Student: How does a small helical binder grip a site on dephospho-CoA kinase where greasy side chains lie among charged ones?

Tutor: It has to cover the greasy surface without stranding charges away from water. Every structure and binding outcome here is computed, with no affinity measurement behind it.

Student: The target is MPFPPRLVALCGNPTSGKTEAARILAEFGYELVDDGRPLRQIAIEYLGLTRDQVYTQEGKLEFVELNGRRIQVREILGELGNAFEEKFGGDIIPLMSSRLLDPAKRYVFGSVRRKQGLFWRKQGARVLEIVNPLAGPSAFEFDSFDRSAVHSVIINNGLARHLPVEEARADLRAKLVRALAL

The starting binder, our first parent sequence, is MSKKEKLIKELGFKDELELDIFIAMFKFLSRNSSEGDDLFREIRERFDRLNPNGPFGFSFDDLFDRLDRY

Co-folded model of the target and the binder:
């Protein structure tokens, strides 16, 4: 695999710092891709959910009325994902996203879940797990990911070490630069 | 009996939520792919391979034709 890699996939628990890692990679020319976009797009356009409901932690905890049932947004997304994977295969979601990639561009996939890391690894992505000691695991299957896909673990521990926010970010940046030979 | 209730029984869906998810999936495919598209063909082939008895005896094309009209 050549370095720096053209494709980077980020996984890790909620609040691990994946979003900040993706922003750092954008400074090196990576475009952020939501590999779950088909799922969220369907939820918004055809099931009546709002963008905030499907993209934010607070929104995903909201309840909506769907066909006379009161159901949590996170559960709708999980059932939609399960239906896709059951009928079309475990890598269907990233498969639908992959057709939009420009081979001349660099991409970062900011929060790969389930078996998606294995799919992107086969496409040549370097798969990084971001670990923050202050972030615990999620009880929700929607947030799960397959650790067997991970190439390297980045310990995002600046805040746990009581560094100021700016220094914690610089620490994360340095670790990403070393891991990806940026 | 409503059209949706009829489809649920005829096609063997568990409930209206499952039917609505499938309608949404097929509308998404219809809007974002053409039938000659490599992605559309891959999705059809995967469905038929992974569901050889079909949900309720229907192929991808049978379901797509019935549900695309919603």
């Amino acid at each position: 695999m050549p370095f720096p890699p053209r494709l980077v996939a980020l996984c890790g628990n909620p609040t691990s710092g994946k979003t900040e890692a993706a922003r750092i990679l954008a400074e090196f020319g990576y475009e952020l891709v939501d590999d779950g976009r088909p799922l969220r797009q369907i939820a918004i356009e055809y099931l009546g959910l709002t963008r905030d409901q499907v993209y934010t932690q607070e929104g995903k905890l909201e309840f909506v009325e769907l066909n006379g049932r009161r159901i949590q947004v996170r559960e709708i997304l999980g059932e939609l994902g399960n239906a896709f994977e059951e009928k079309f295969g475990g890598d269907i979601i990233p498969l639908m996203s992959s057709r939009l990639l420009d081979p001349a561009k660099r991409y970062v996939f900011g929060s790969v879940r389930r078996k998606q890391g294995l799919f992107w690894r086969k496409q040549g992505a370097r798969v990084l797990e971001i670990v923050n000691p202050l972030a615990g695991p999620s009880a929700f299957e929607f947030d799960s990911f397959d650790r067997s896909a991970v190439h390297s673990v980045i310990i995002n521990n600046g805040l746990a070490r009581h560094l100021p926010v700016e220094e914690a970010r610089a620490d994360l940046r340095a670790k990403l630069v070393r891991a990806l030979a940026l | 009996m409503s059209k949706k209730e009829k489809l649920i029984k005829e096609l063997g869906f568990k409930d209206e939520l499952e039917l609505d998810i499938f309608i949404a999936m097929f509308k998404f495919l219809s809007r974002n792919s053409s039938e000659g598209d490599d992605l559309f063909r891959e999705i059809r082939e995967r469905f038929d391979r992974l569901n050889p008895n079909g949900p309720f005896g229907f192929s991808f094309d049978d379901l797509f034709d019935r549900l695309d009209r919603y």

Is binding preserved, improved or reduced by the binder edits Leu39Phe and Phe60Asn?

Tutor: Preserved, by prediction, so the parent sequence stays. In helix 3, Phe39 meets target Leu95, Met96 and Arg99, as leucine did. Asn60 gives up helix 4's contact with target Phe88, which binder Leu29 now touches.

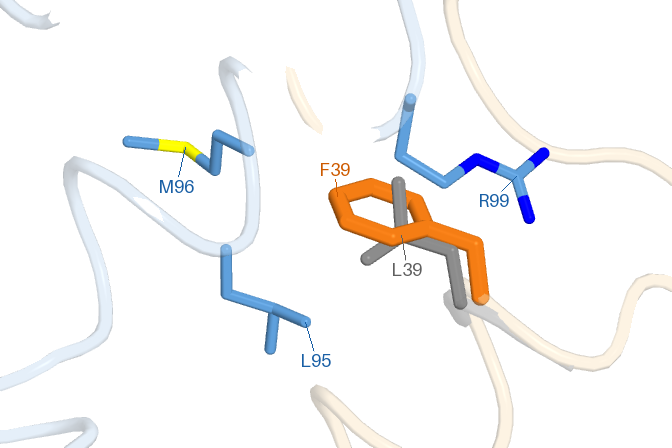
Leu39Phe beside target Leu95, Met96 and Arg99, with the old side chain gray, the new orange and target residues blue. Throughout, dashed lines are the polar contacts of just the one model drawn; the discussion ignores those that don't recur across predictions.

Student: Is the effect of Arg46Tyr with Phe60Val positive, negative or null?

Tutor: Strongly negative in the prediction, with no reliable docking. Arg46 in helix 3 forms a salt bridge with target Asp91 and hydrogen-bonds to the target's Phe88 backbone. Tyrosine lacks the charge, a plausible cause, though Val60 may contribute.

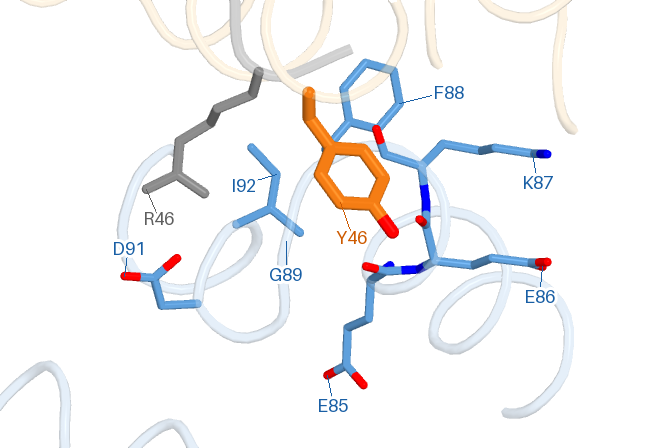
Arg46Tyr overlaid on the parent pose, near target Phe88 and Asp91.

Student: Where do Glu16Gln and Arg31Ser fall: stronger binder, weaker binder or no change?

Tutor: No predicted change, so neither is kept. Both are in helix 2. Gln16 still touches target Asn67, while Ser31 trades a salt bridge with target Glu45 for a hydrogen bond to target Tyr46. Neither original charge seems essential.

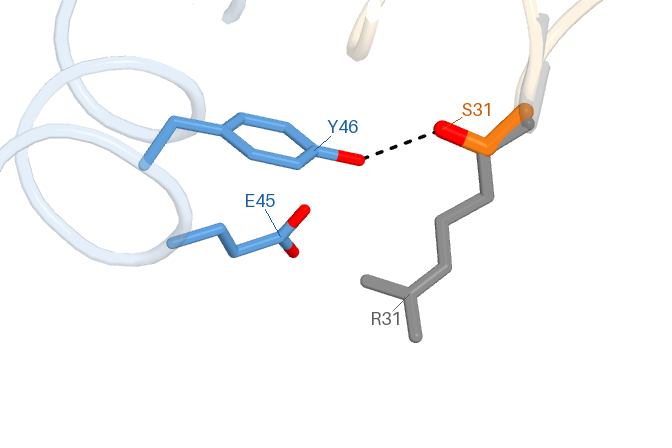
Arg31Ser with target Glu45 and Tyr46.

Student: Rate Glu16Asp with Glu42Phe: helps, hurts or neutral?

Tutor: It is predicted to hurt, and the pose becomes uncertain. Glu16 touches target Asn67, and Glu42 in helix 3 touches target Leu95. Aspartate shortens the reach and phenylalanine adds a greasy ring, but the contacts don't settle the cause.

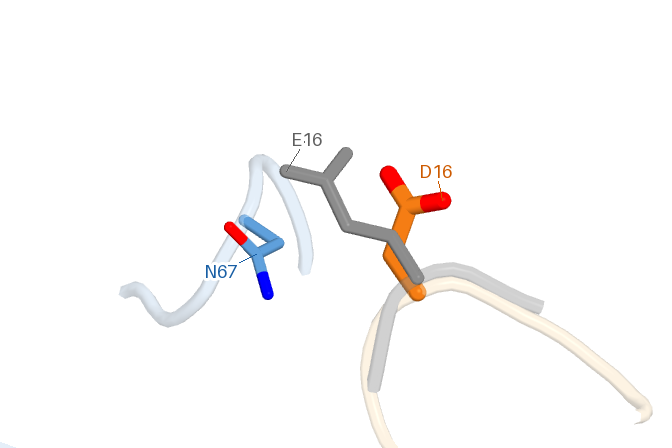
Glu16Asp beside target Asn67.

Student: Do Met25Arg and Arg31Leu strengthen binding?

Tutor: No, modelled binding gets far weaker, without a dependable pose. Met25 in helix 2 nestles against target Ala83, Phe84 and Phe88, where burying a charge is probably costly. Leu31 also cannot pair with target Glu45, though serine was tolerated there.

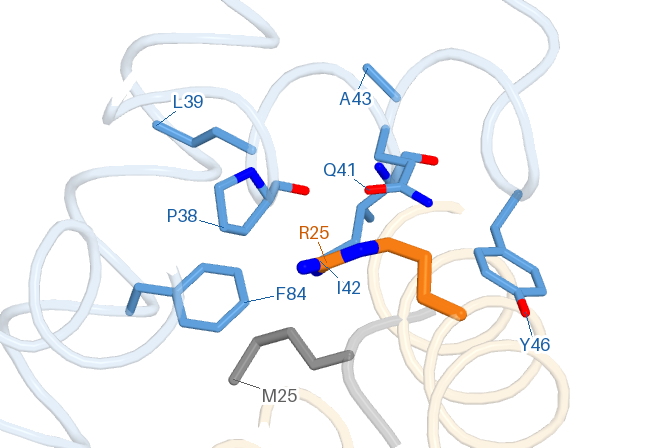
Met25Arg overlaid on the parent pose, near target Ile42, Tyr46 and Phe84.

Student: Imagine the parent sequence with Ile21Glu and Leu39Lys. How would affinity compare?

Tutor: Predicted affinity is far lower, and the placement is unresolved. Ile21 in helix 2 lies against target Glu79 and Leu80, and Leu39 beside target Arg99. Each edit puts a charge on greasy surface near a like charge, so either could be responsible.

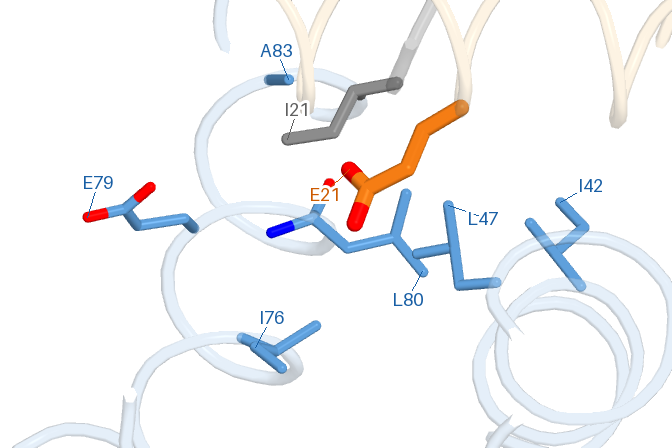
Ile21Glu overlaid on the parent pose, near target Glu79 and Leu80.

Student: Do Asp15Arg and Phe47Met preserve, improve or reduce binding?

Tutor: They reduce predicted binding and leave the pose in doubt. Asp15, in a loop, pairs with target Arg69, which arginine should repel. Met47 removes the helix 3 ring that rests on target Lys87 and Phe88.

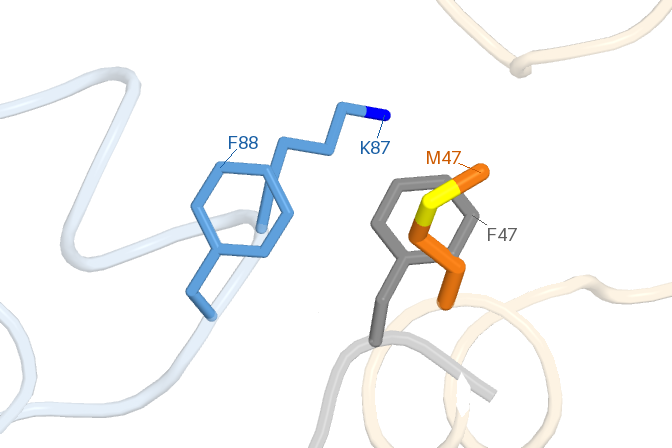
Phe47Met with target Lys87 and Phe88.

Student: Is Phe28Met with Phe47Leu positive, negative or null?

Tutor: Very negative, as computed, with no trustworthy pose. Phe28 in helix 2 covers target Pro38, Gln41, Ile42 and Tyr46. Both replacements remain greasy, so losing the broad aromatic faces may be what matters.

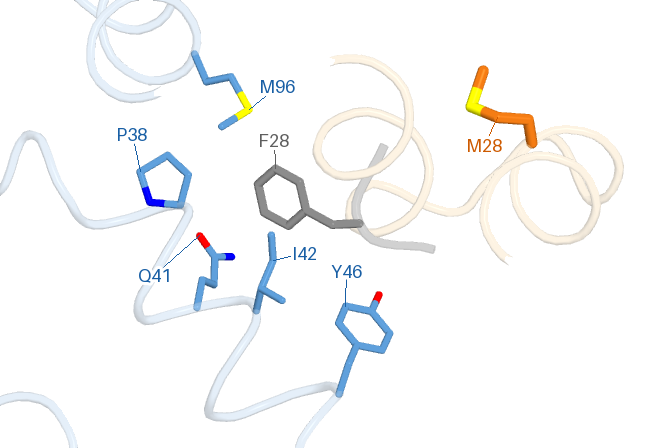
Phe28Met overlaid on the parent pose, near target Pro38, Gln41, Ile42 and Tyr46.

Student: Which bin takes Leu17Trp with Phe47Gln: stronger, weaker or no change?

Tutor: Weaker binder, by prediction, and its docking is uncertain. Leu17 in helix 2 fits against target Leu66 and Arg69, where tryptophan might crowd. Gln47 again removes the ring beside target Phe88.

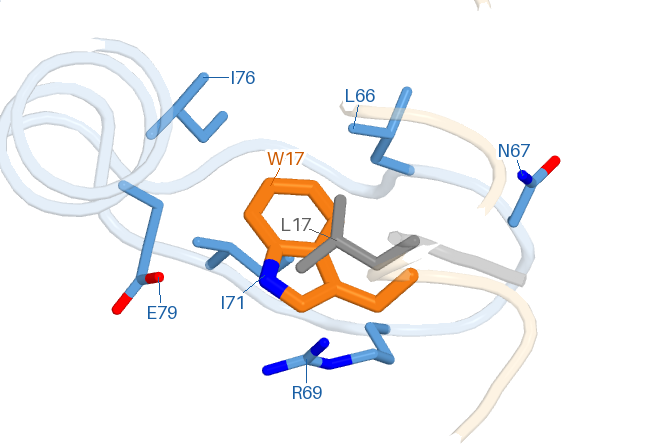
Leu17Trp near target Leu66, Arg69 and Ile71.

Student: Do Phe22Glu and Leu39Ala help, hurt or do neither?

Tutor: They hurt modelled binding, and no clear pose emerges. Phe22 in helix 2 leans on target Lys87; glutamate could pair with that lysine but offers less greasy surface. Ala39 probably leaves a gap by target Leu95 and Met96.

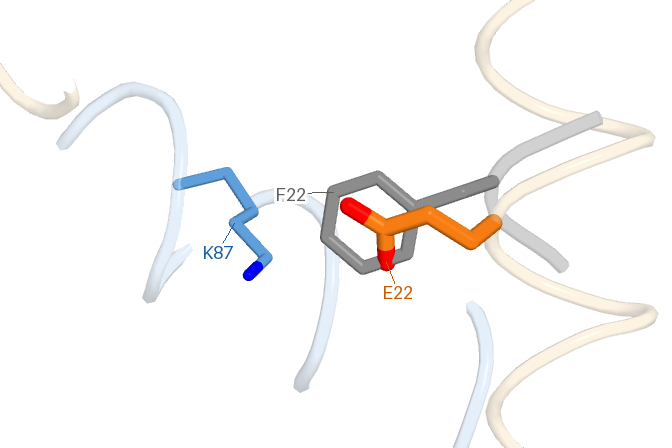
Phe22Glu beside target Lys87.

Student: Does the variant with Ile21Tyr and Glu42Arg bind more strongly?

Tutor: Yes, it is predicted to, and it becomes the parent sequence. Tyr21 keeps target Glu79 and Leu80, reaches target Leu47 and Ile76, and hydrogen-bonds to Glu79. Arg42 still touches target Leu95, while binder Arg46 loses its backbone hydrogen bond. Tyrosine's ring and hydroxyl seem suited to this mixed surface, though the edits aren't separated.

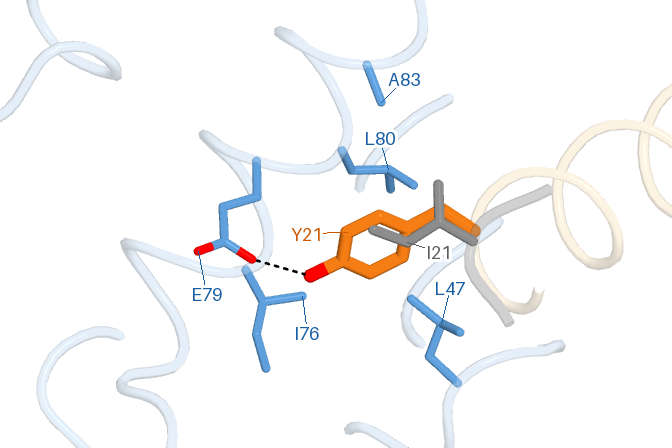
Ile21Tyr among target Leu47, Ile76, Glu79 and Leu80.

Student: Suppose this parent sequence gains Phe28Met and Asn32Trp. How does affinity compare?

Tutor: Expected affinity is comparable, so neither is kept. Met28 retains target Ile42 and Tyr46 but loses Gln41. At position 32 in helix 2, asparagine only grazes target Arg99, whereas tryptophan lies against both it and target Met96. Binder Glu35 also pairs with Arg99. These gains may offset the lost ring.

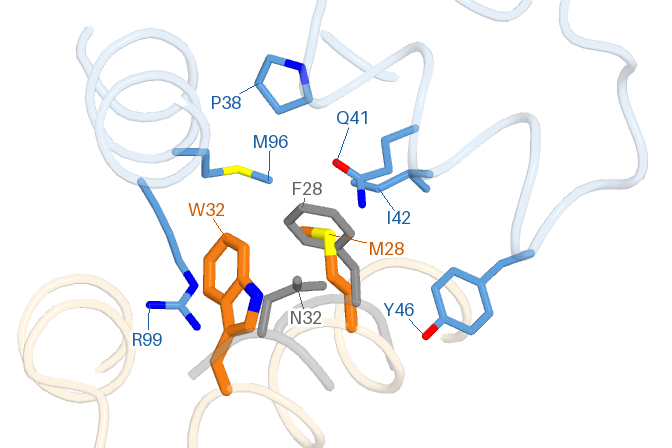
Phe28Met and Asn32Trp near target Ile42, Tyr46, Met96 and Arg99.

Student: Is binding preserved, improved or reduced with Asp20His and Phe28Leu?

Tutor: Greatly reduced in the prediction, with no settled pose. Asp20 in helix 2 hydrogen-bonds to target Asn67, which histidine may not manage. Leu28 removes the ring over target Ile42, this time with no tryptophan added nearby.

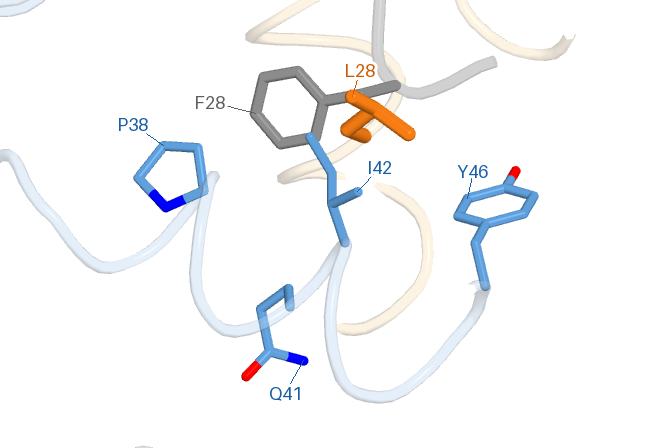
Phe28Leu near target Gln41, Ile42 and Tyr46.

Student: Is the effect of Phe28Trp with Phe47Trp positive, negative or null?

Tutor: Strongly positive, as computed, and both enter the parent sequence. Trp28 keeps target Ile42, leaves Tyr46, reaches Pro38 and Met96, and hydrogen-bonds to Gln41. Trp47 stays on target Lys87 and Phe88. Larger rings plausibly cover more surface, and tryptophan's NH can donate a hydrogen bond, but the credit is shared.

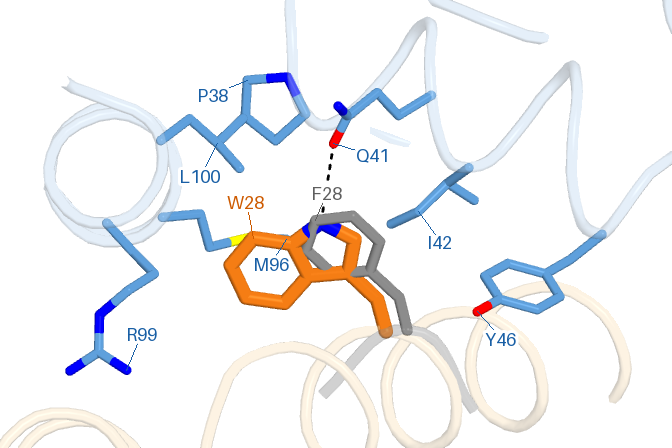
Phe28Trp among target Pro38, Gln41, Ile42 and Met96.

Student: Sort Phe22Lys with Ile43Met: stronger, weaker or no change?

Tutor: A much weaker predicted binder, with no credible placement. Phe22 now contacts target Ala83, Phe84, Lys87 and Phe88, so lysine brings charge to a greasy patch beside another lysine. Ile43 in helix 3 meets target Phe88 and Ile92, which flexible methionine may fit less well.

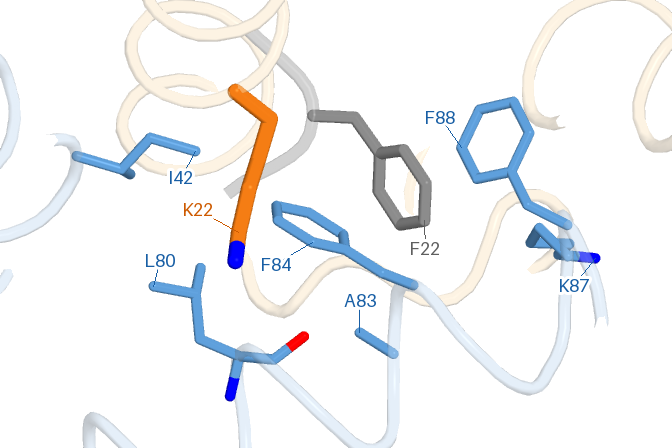
Phe22Lys overlaid on the parent pose, near target Ala83, Phe84, Lys87 and Phe88.

Student: Rate Met25Phe with Leu39Phe: helps, hurts or neutral?

Tutor: It helps predicted binding, and both are carried forward. Phe25 keeps target Phe84, Phe88 and Met96 but loses Ile92. Phe39 adds target Met96 to Leu95 and Arg99. Rigid rings may fill this greasy region better. Leu39Phe gave no gain earlier, but its partner edit and parent differed, so neither edit is isolated.

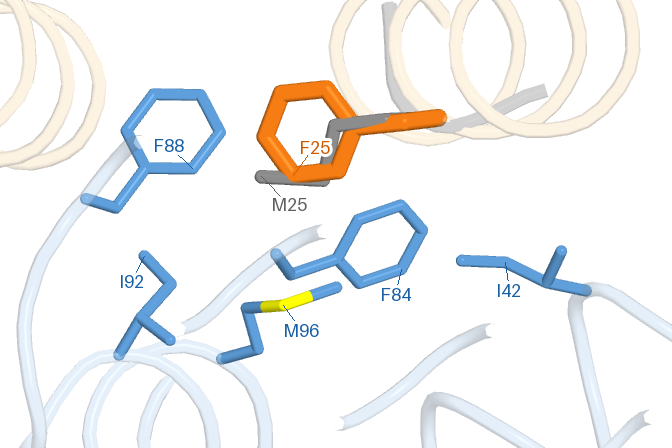
Met25Phe among target Phe84, Phe88, Ile92 and Met96.

Student: Do Arg31Lys and Leu50Lys strengthen binding?

Tutor: No, modelled binding stays about the same, and the parent sequence stands. Lys31 preserves the salt bridge with target Glu45. Lys50 in helix 3 touches target Lys87 and Phe88 as leucine did, plus Gly89, perhaps using its carbon chain while its charge stays in water.

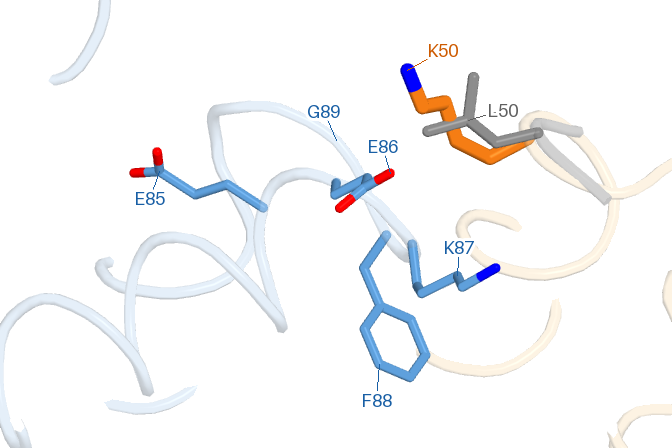
Leu50Lys near target Lys87, Phe88 and Gly89.

Student: Which design comes out best overall?

Tutor: The one carrying Ile21Tyr, Met25Phe, Phe28Trp, Leu39Phe, Glu42Arg and Phe47Trp, predicted to bind far better than the start: MSKKEKLIKELGFKDELELDYFIAFFKWLSRNSSEGDDFFRRIRERWDRLNPNGPFGFSFDDLFDRLDRY

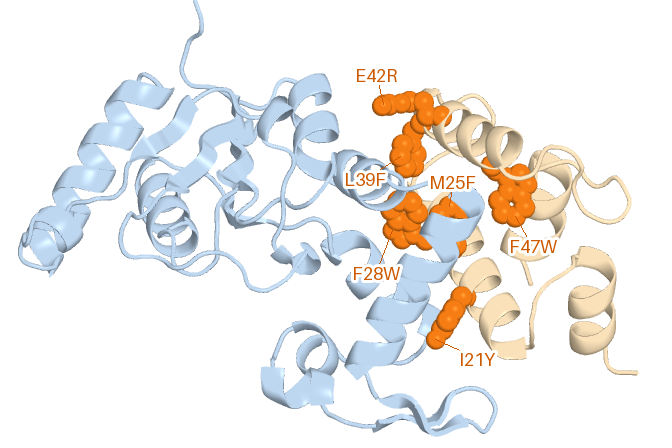
The final complex, with the target pale blue, the binder pale orange and side chains that differ from the start as orange spheres.

Student: What does this target want from a binder?

Tutor: The predictions favor an aromatic face on helices 2 and 3. Binder Phe22, Phe25 and Trp47 gather around target Phe84, Lys87 and Phe88, while binder Phe39 covers target Leu95 and Met96. Rings that also hydrogen-bond suit the mixed spots: binder Tyr21 by target Glu79, and binder Trp28 by target Gln41.

Around that face, they favor keeping binder Arg46 for target Asp91, binder Asp20 for target Asn67, and greasy side chains at binder positions 17 and 43. Binder position 31 accepts serine or lysine, and 50 accepts lysine.

They disfavor charges at binder positions 21, 22, 25 and 39, losing the ring at 47, and shrinking 28 without compensation nearby. Since every variant pairs its edits, these single-position preferences remain inferences.